# Designing a minibinder for a Limnohabitans cupin

The target is a cupin from unclassified Limnohabitans.

Target sequence: MSHASQLPDCDHSPTGIDGVTWNIMGQVYTPKQYDDKQFVWHATFPEESFVPPHTHPEQDEYLSPLNGSVEVVIEGVRTIVRTGEIGYLPKGIPHAFYNNSGKVVQAIFWAEPAGELPALYRRIHNIANPRKVTEISPEFGVVFEQPISSAR

Starting binder sequence: MERLSFEELDKMIDKLEEYEGKDFEENLEKVLEIVENLKQHVKESDDKEQAIILFAKLFRKYKSVPKITGDKKNPPKVFKLFRDLYKSLFE

A model of the two together, with the target as the first chain:
């Protein structure tokens, strides 16, 4: 079981809508804005955390780091998204995220349309078993290319 | 002259008609006014998060029309412009 190992001293502790905070495989997600057309959330990525290759068949996804950088891999092509940049993750295209920056990274993510992402995060909150997350996620419109491994 | 509050900017964004991406240029003056105010908030406040949330909302007004989304290799032209505007917030 992993959890966020560091809270930034100089940032607000993010508080989600209705005080909601989700533990998503050791990453901390908090919902910030929701309607059917757009879901916005804050994510905290501990050092070395990652989201392995997956696809949102019906949603475009975007991210912008609040500090540091996040490595984004789209169909095997690596790019770095830095603070002040927006990464674009087109629907139907596999992508992965890695925090290899050597520090905790916070980022704002958003998806269009919102789809079932809030329901997914609620459903997998505190699930430590990567295989369960992989099995559950397709019902909510997120498809992993390979079974999630705790090693990578 | 005082900059517009986040609440006032949110209302301005809500009043924008949702356009297909081709109509972005017709609203450019309004877009630039909103972005300039968000830039002032970023310079003067620690609350970058709210400025980013409103920027995403503004972007959705022009990007949520189905024909402007693209694949990762050929992002929509509207996305590239908003990416440049977004970078300007932090300059």
């Amino acid at each position: 079981m992993s959890h966020a190992s560091q809270l930034p001293d100089c940032d607000h502790s993010p508080t989600g809508i209705d005080g909601v905070t989700w533990n998503i495989m050791g990453q901390v997600y908090t919902p910030k804005q929701y309607d059917d057309k757009q879901f916005v959330w804050h994510a905290t990525f501990p050092e070395e955390s990652f989201v392995p290759p997956h696809t949102h068949p019906e949603q475009d996804e975007y991210l912008s780091p609040l500090n540091g950088s996040v490595e984004v891999v789209i169909e095997g092509v690596r790019t770095i998204v830095r603070t002040g940049e927006i990464g674009y993750l087109p629907k139907g295209i596999p992508h992965a995220f890695y925090n290899n920056s050597g520090k905790v990274v916070q980022a704002i993510f958003w998806a269009e349309p919102a789809g079932e992402l809030p329901a997914l995060y609620r459903r997998i909150h505190n699930i430590a078993n990567p295989r369960k997350v992989t099995e559950i996620s397709p019902e909510f419109g997120v498809v992993f290319e390979q079974p999630i491994s705790s090693a990578r | 002259m005082e900059r517009l509050s986040f609440e006032e900017l949110d209302k301005m964004i809500d009043k924008l008609e949702e356009y297909e991406g081709k109509d972005f240029e017709e609203n450019l003056e309004k877009v630039l006014e909103i972005v300039e105010n968000l830039k002032q908030h970023v310079k003067e406040s620690d609350d970058k998060e709210q400025a980013i949330i409103l920027f995403a909302k503004l972007f959705r007004k022009y990007k949520s029309v189905p024909k402007i989304t693209g694949d990762k290799k050929n992002p929509p032209k509207v996305f590239k412009l908003f990416r440049d505007l977004y970078k300007s917030l932090f300059e």

All structures and binding effects here are predicted by computer, not measured in a laboratory.

## Helix 4 and the loop before it

How does the K72D, Y86A variant compare with the starting binder? Its predicted affinity is about the same, so the start remains the best design so far. The loop loses a salt bridge to target Glu75. On helix 4, binder Tyr86 hydrogen-bonds to target Ser64 and covers Gly84, Glu85 and Ile86, while alanine reaches only Ile86. New packing by binder Glu49 and Ile53 may compensate.

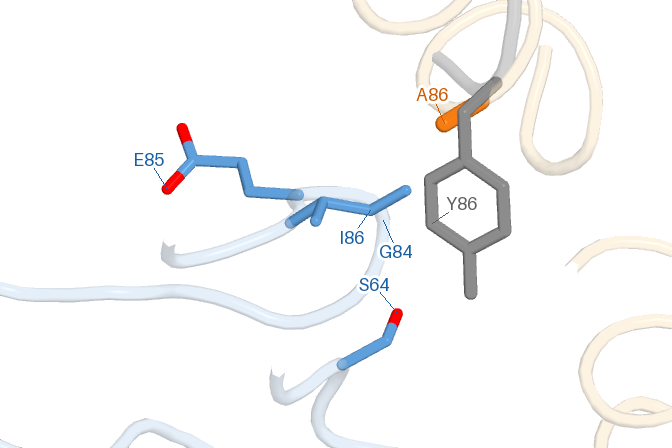
Y86A, with the old side chain in gray, the new one in orange, and target Ser64, Gly84, Glu85 and Ile86 in blue. These views use one predicted model apiece and draw its polar contacts as dashes; a bond that most other predictions lack is treated as absent in the text.

What do K48F and K72L do to binding? They leave predicted binding about level, and neither is kept. Binder Phe48 settles against target Leu66, where lysine had no steady partner, while Leu72 gives up the bridge to target Glu75. The changes may cancel, or both may matter little.

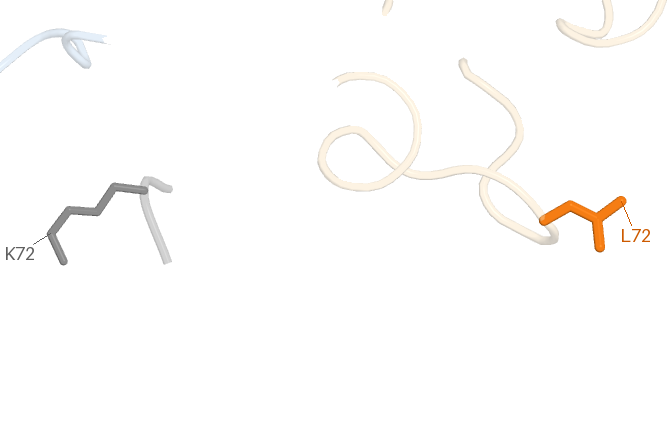
K72L, with the old binder laid onto the new pose and no target residue close enough to draw.

## Helix 3 and the target's strands

Do F55V and K57L make this a weaker binder? Yes, it is predicted to be weaker, and both swaps are dropped. Old and new side chains alike only graze the target, so their own contacts explain little. The binder shifts, however, and its Lys63 loses a hydrogen bond to target Tyr62. Shrinking Phe55 might disturb how helix 3 sits.

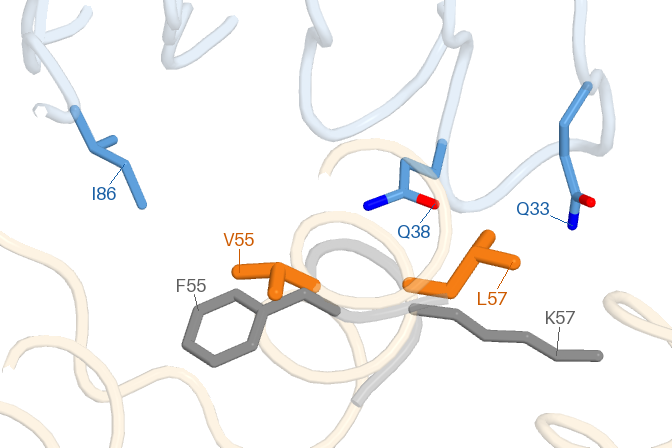
K57L and F55V, with target Gln33, Gln38 and Ile86.

How does binding shift, if at all, with R60G and K73E? The prediction shifts upward, making this the best design so far. Binder Arg60 packed against the target but held its positive charge near target Lys37. Glycine removes that likely repulsion, and helix 3 gains packing on target Leu66, Val40 and Gln33, although binder Lys63 loses its salt bridge to Glu112. Position 73 has no steady contact either way, but its share cannot be separated.

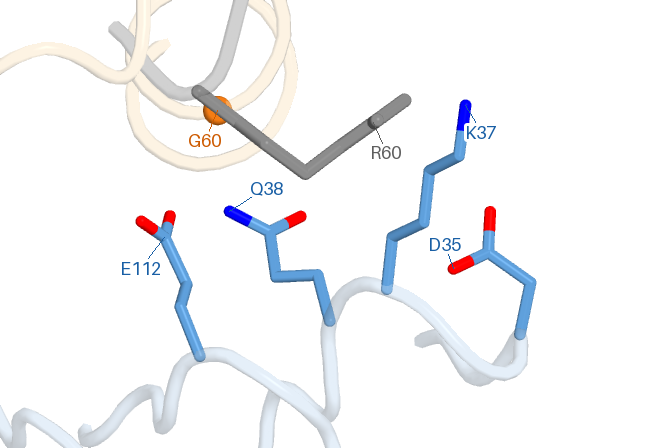
R60G, with target Asp35, Lys37, Gln38 and Glu112.

Is there any binding penalty from I53D and K67Y? Yes, a large predicted one, and neither is kept. The variant has no reliable bound position. Binder Ile53 rested on target Lys32 and Val40, and burying a charged aspartate there is probably costly, though Tyr67 could also contribute.

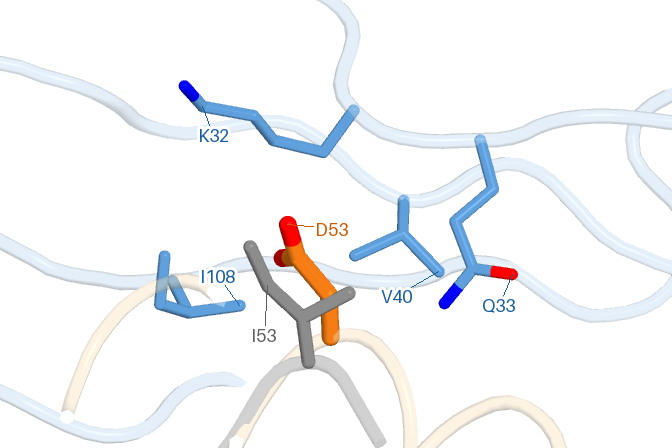
I53D, with target Lys32, Gln33, Val40 and Ile108.

How does the S45G, K48L, I53V variant compare with the best design so far? It is a close match in predicted affinity and is not adopted. Binder Val53 keeps isoleucine's contacts with target Lys32 and Val40, suggesting that a smaller branched hydrophobe suffices. Leu48 trades lysine's hydrogen bond to the backbone of target Leu66 for packing on that residue. Position 45 stays out of contact.

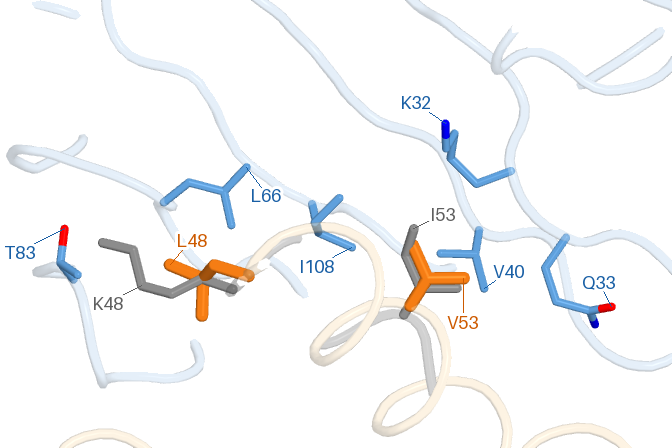
I53V and K48L, with target residues including Lys32, Val40 and Leu66.

What do E49Y, I53L, K87R and F90M do to binding? They sharply impair predicted binding and are discarded. Binder Tyr49 packs on target His42, Leu66 and Ile108 but cannot replace glutamate's salt bridge to Lys32, a plausible cause. Binder Leu53 and Met90 preserve their predecessors' packing, and Arg87 still only brushes target Gly84.

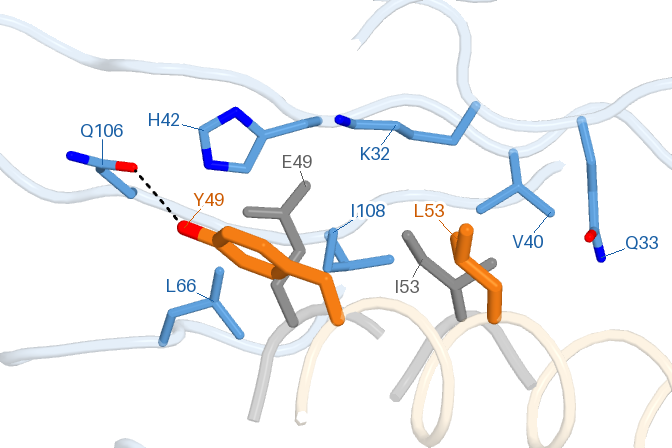
E49Y and I53L, with target residues including Lys32, Val40, His42, Leu66 and Ile108.

Do E18W, I52E, E73Q and Y86I weaken the binder? Yes, greatly in the prediction, so all are dropped. No dependable placement emerges. Binder Ile52 lay against target Ile108, a hydrophobic neighbor ill suited to glutamate, and Tyr86 loses its ring and hydroxyl. Positions 18 and 73 had no steady contacts, but no single swap can be blamed.

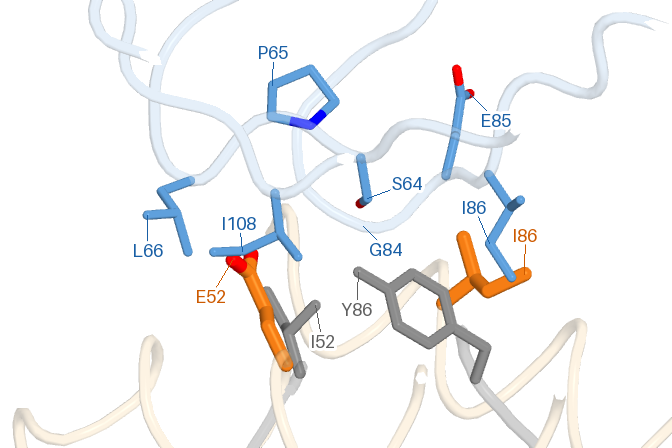
Y86I and I52E, with the variant laid onto the earlier design's pose beside target residues including Ser64, Ile86 and Ile108.

## Around target Glu112 and Leu66

Which way does binding move with K63N and K87L? Predicted binding moves down, and the best design so far stands. Binder Asn63 hydrogen-bonds to target Glu112 but loses lysine's salt bridge to Asp60, apparently a poor trade in this design. Position 87 remains marginal to the interface.

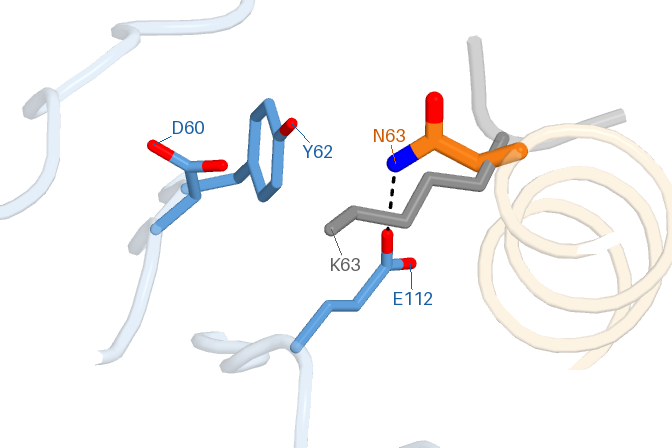
K63N, with target Asp60, Tyr62 and Glu112.

Do E49N and E73F carry a binding penalty? Yes, a heavy one is predicted, and both are set aside. Shorter and neutral, binder Asn49 loses the salt bridge to target Lys32 and the packing on Leu66 and Ile108. Since Phe73 makes no steady contact, this strengthens the case for glutamate at 49.

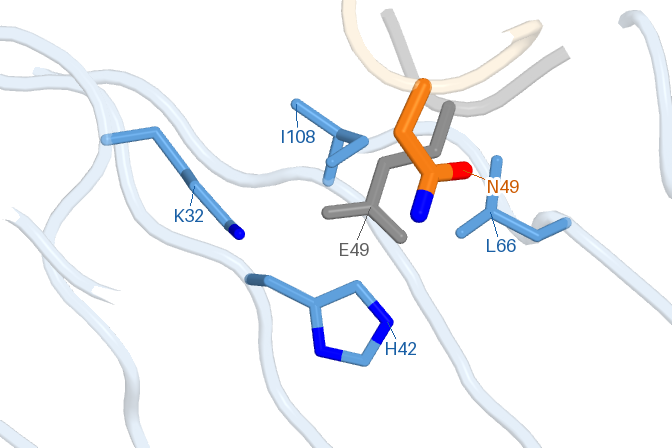
E49N, with target Lys32, His42, Leu66 and Ile108.

How does the K48E, F59I, K63R variant measure up to the best design so far? Its predicted affinity falls short, so it is dropped. Binder Glu48 loses the hydrogen bond to target Leu66, and Ile59 only skims Tyr62 and Trp110, where phenylalanine packed. Binder Arg63, though positive, does not keep the bridge to target Asp60. Any of these losses could matter.

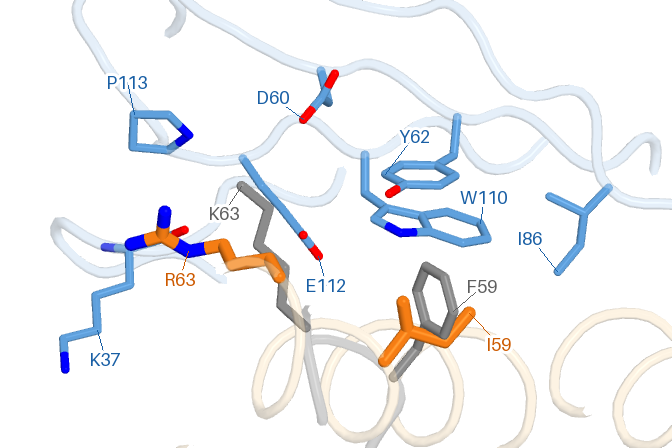
K63R and F59I, with target residues including Asp60, Tyr62, Trp110 and Glu112.

What do R3K, K48L, K57M and F59H do to binding? They enhance predicted binding, and this variant becomes the best design so far. Binder His59 keeps a ring against target Tyr62 and adds hydrogen bonds to Trp110 and Glu112, which phenylalanine's side chain cannot make. That is a likely source of the gain, though it is not tested alone. Binder Leu48 packs on target Leu66, Met57 maintains the contact with Gln33, and Lys3 has no steady partner.

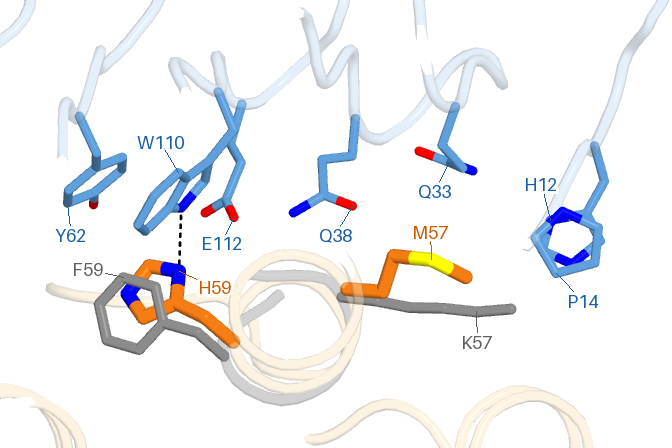
F59H and K57M, with target residues including Gln33, Tyr62, Trp110 and Glu112.

## Around target Trp110 and Tyr88

Do I52L, K63M and P76R make this a weaker binder? No, a stronger one by prediction, and it is now the best design so far. Binder Leu52 extends isoleucine's contacts with target Leu66 and Ile108 to Ser64 and Trp110, while Arg76 adds packing on Tyr88. Binder Lys63 had already lost its steady contacts, so methionine probably costs little. The binder also shifts: its Gly60 backbone hydrogen-bonds to target Glu112, while its Tyr86 loses the bond to target Ser64. The gain may be shared among these changes.

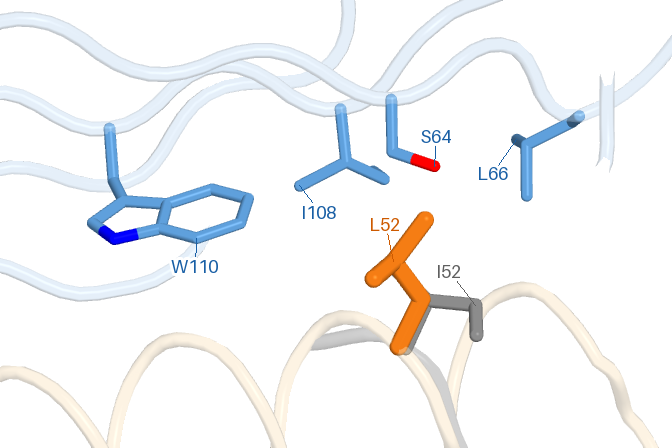
I52L, with target Ser64, Leu66, Ile108 and Trp110.

How does binding shift with D14K, N37Q and Y86A? The prediction drops steeply, and none is kept. Binder Ala86 gives up tyrosine's packing on target Gly84, Glu85 and Ile86, and binder Arg76 and Phe79 also lose contacts. Y86A was tolerated earlier alongside K72D, so either the shifted binder depends more on tyrosine, or the swaps at 14 and 37, which lack steady target contacts, act indirectly.

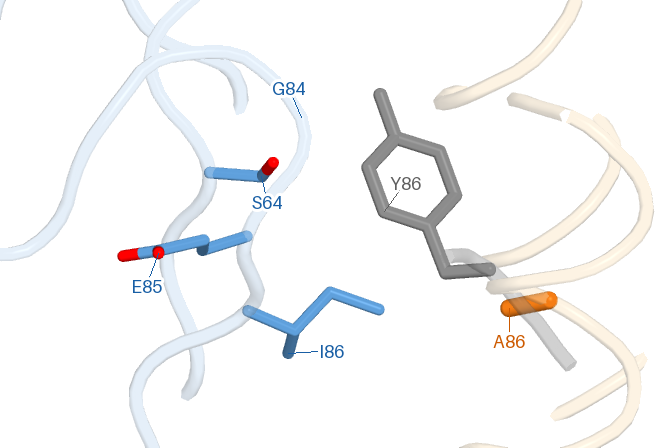
Y86A, with target Ser64, Gly84, Glu85 and Ile86.

Is there a binding cost to L52P, M57A, K87E and F90L? Yes, a large computed cost, and all are discarded. Of leucine's target partners, binder Pro52 retains only Ile108, and proline may also distort helix 3. Binder Ala57 loosens the contact with target Gln33. Leu90 still meets target Gly84, and Glu87's new contacts with target Glu85 and Ile86 do not rescue the variant.

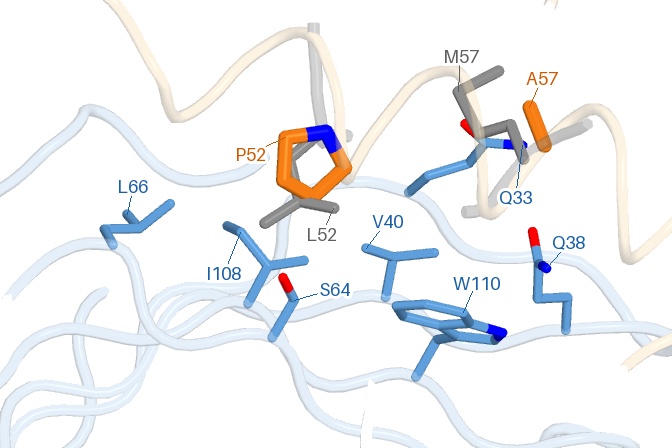
L52P and M57A, with target residues including Gln33, Ser64, Leu66, Ile108 and Trp110.

How does the D14K, K61G, F79K variant compare with the best design so far? It falls far short in predicted affinity and is dropped. Binder Phe79 nestled among target Tyr62, Ile86 and Tyr88. Lysine offers only a hydrogen bond to Tyr88, and the binder moves. Lost aromatic packing is a likely cause, though Gly61 may loosen helix 3, and D14K has now appeared in both of these last-tried backgrounds with poor results.

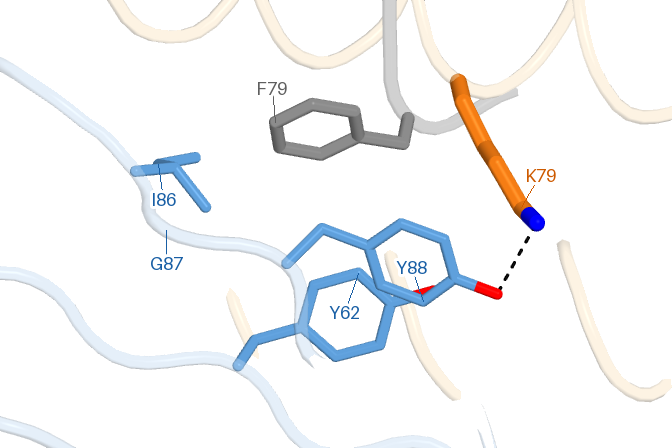
F79K, with target Tyr62, Ile86, Gly87 and Tyr88.

What do L52K and F82L do to binding? They impair predicted binding, and neither is kept. The binder docks differently, with no steady contact from either new residue. Its Phe82 had only grazed target Ile86, so the likelier problem is lysine's charge at the largely hydrophobic site that Leu52 filled.

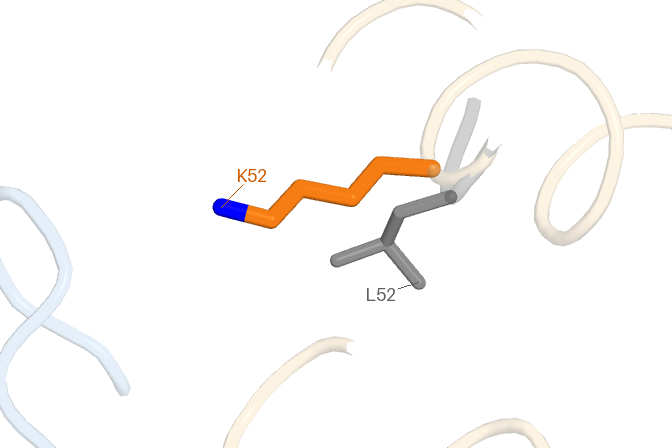
L52K, with the old binder laid onto the new pose and no target residue close enough to draw.

Do L52W, H59W and G60R weaken the binder? Yes, the predicted loss is large, and they are not adopted. No convincing bound arrangement is found. The tryptophans may overcrowd the spaces that binder Leu52 and His59 occupied beside target Trp110, and Arg60 could restore the repulsion with target Lys37.

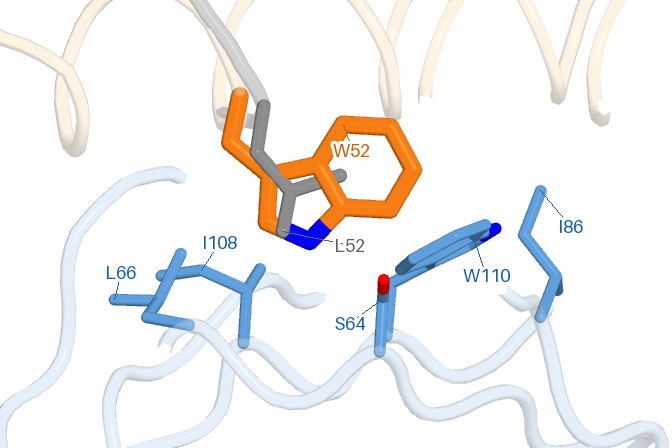
L52W, with target Ser64, Leu66, Ile86, Ile108 and Trp110.

## The interface as a whole

The best design overall carries R3K, K48L, I52L, K57M, F59H, R60G, K63M, K73E and P76R. It is predicted to bind far better than the start, with a confidently modelled interface.

Final binder sequence: MEKLSFEELDKMIDKLEEYEGKDFEENLEKVLEIVENLKQHVKESDDLEQALILFAMLHGKYMSVPKITGDKENPRKVFKLFRDLYKSLFE

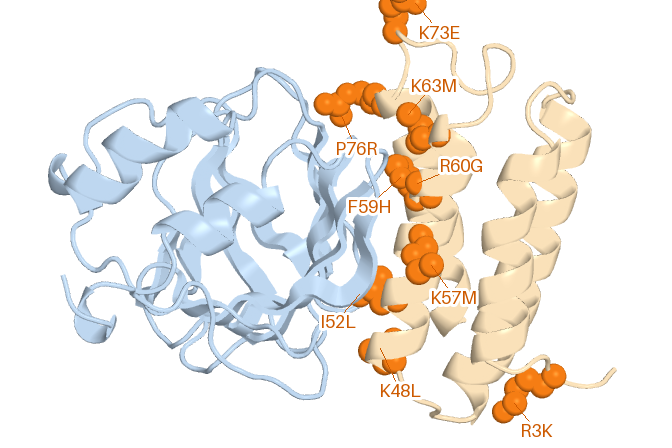
The final complex, with the target in pale blue, the binder in pale orange, and side chains that differ from the start as orange spheres.

Because the swaps came in groups, preferences at single positions are inferences. On binder helix 3, the predictions favor leucine at 52 against target Leu66, Ile108 and Trp110, isoleucine or valine at 53, and glutamate at 49 to pair with target Lys32. They favor histidine at 59, combining ring packing on target Tyr62 with hydrogen bonds to Trp110 and Glu112, and glycine over arginine at 60. Binder Leu48 and Met57 supply further packing.

On helix 4, the predictions favor phenylalanine at 79 among target Tyr62, Ile86 and Tyr88, supported by binder Arg76 and, less certainly, Tyr86. They argue against charge at binder positions 52, 53 and 79, proline or tryptophan at 52, losing the acid at 49, and a bulky positive side chain at 60 beside target Lys37.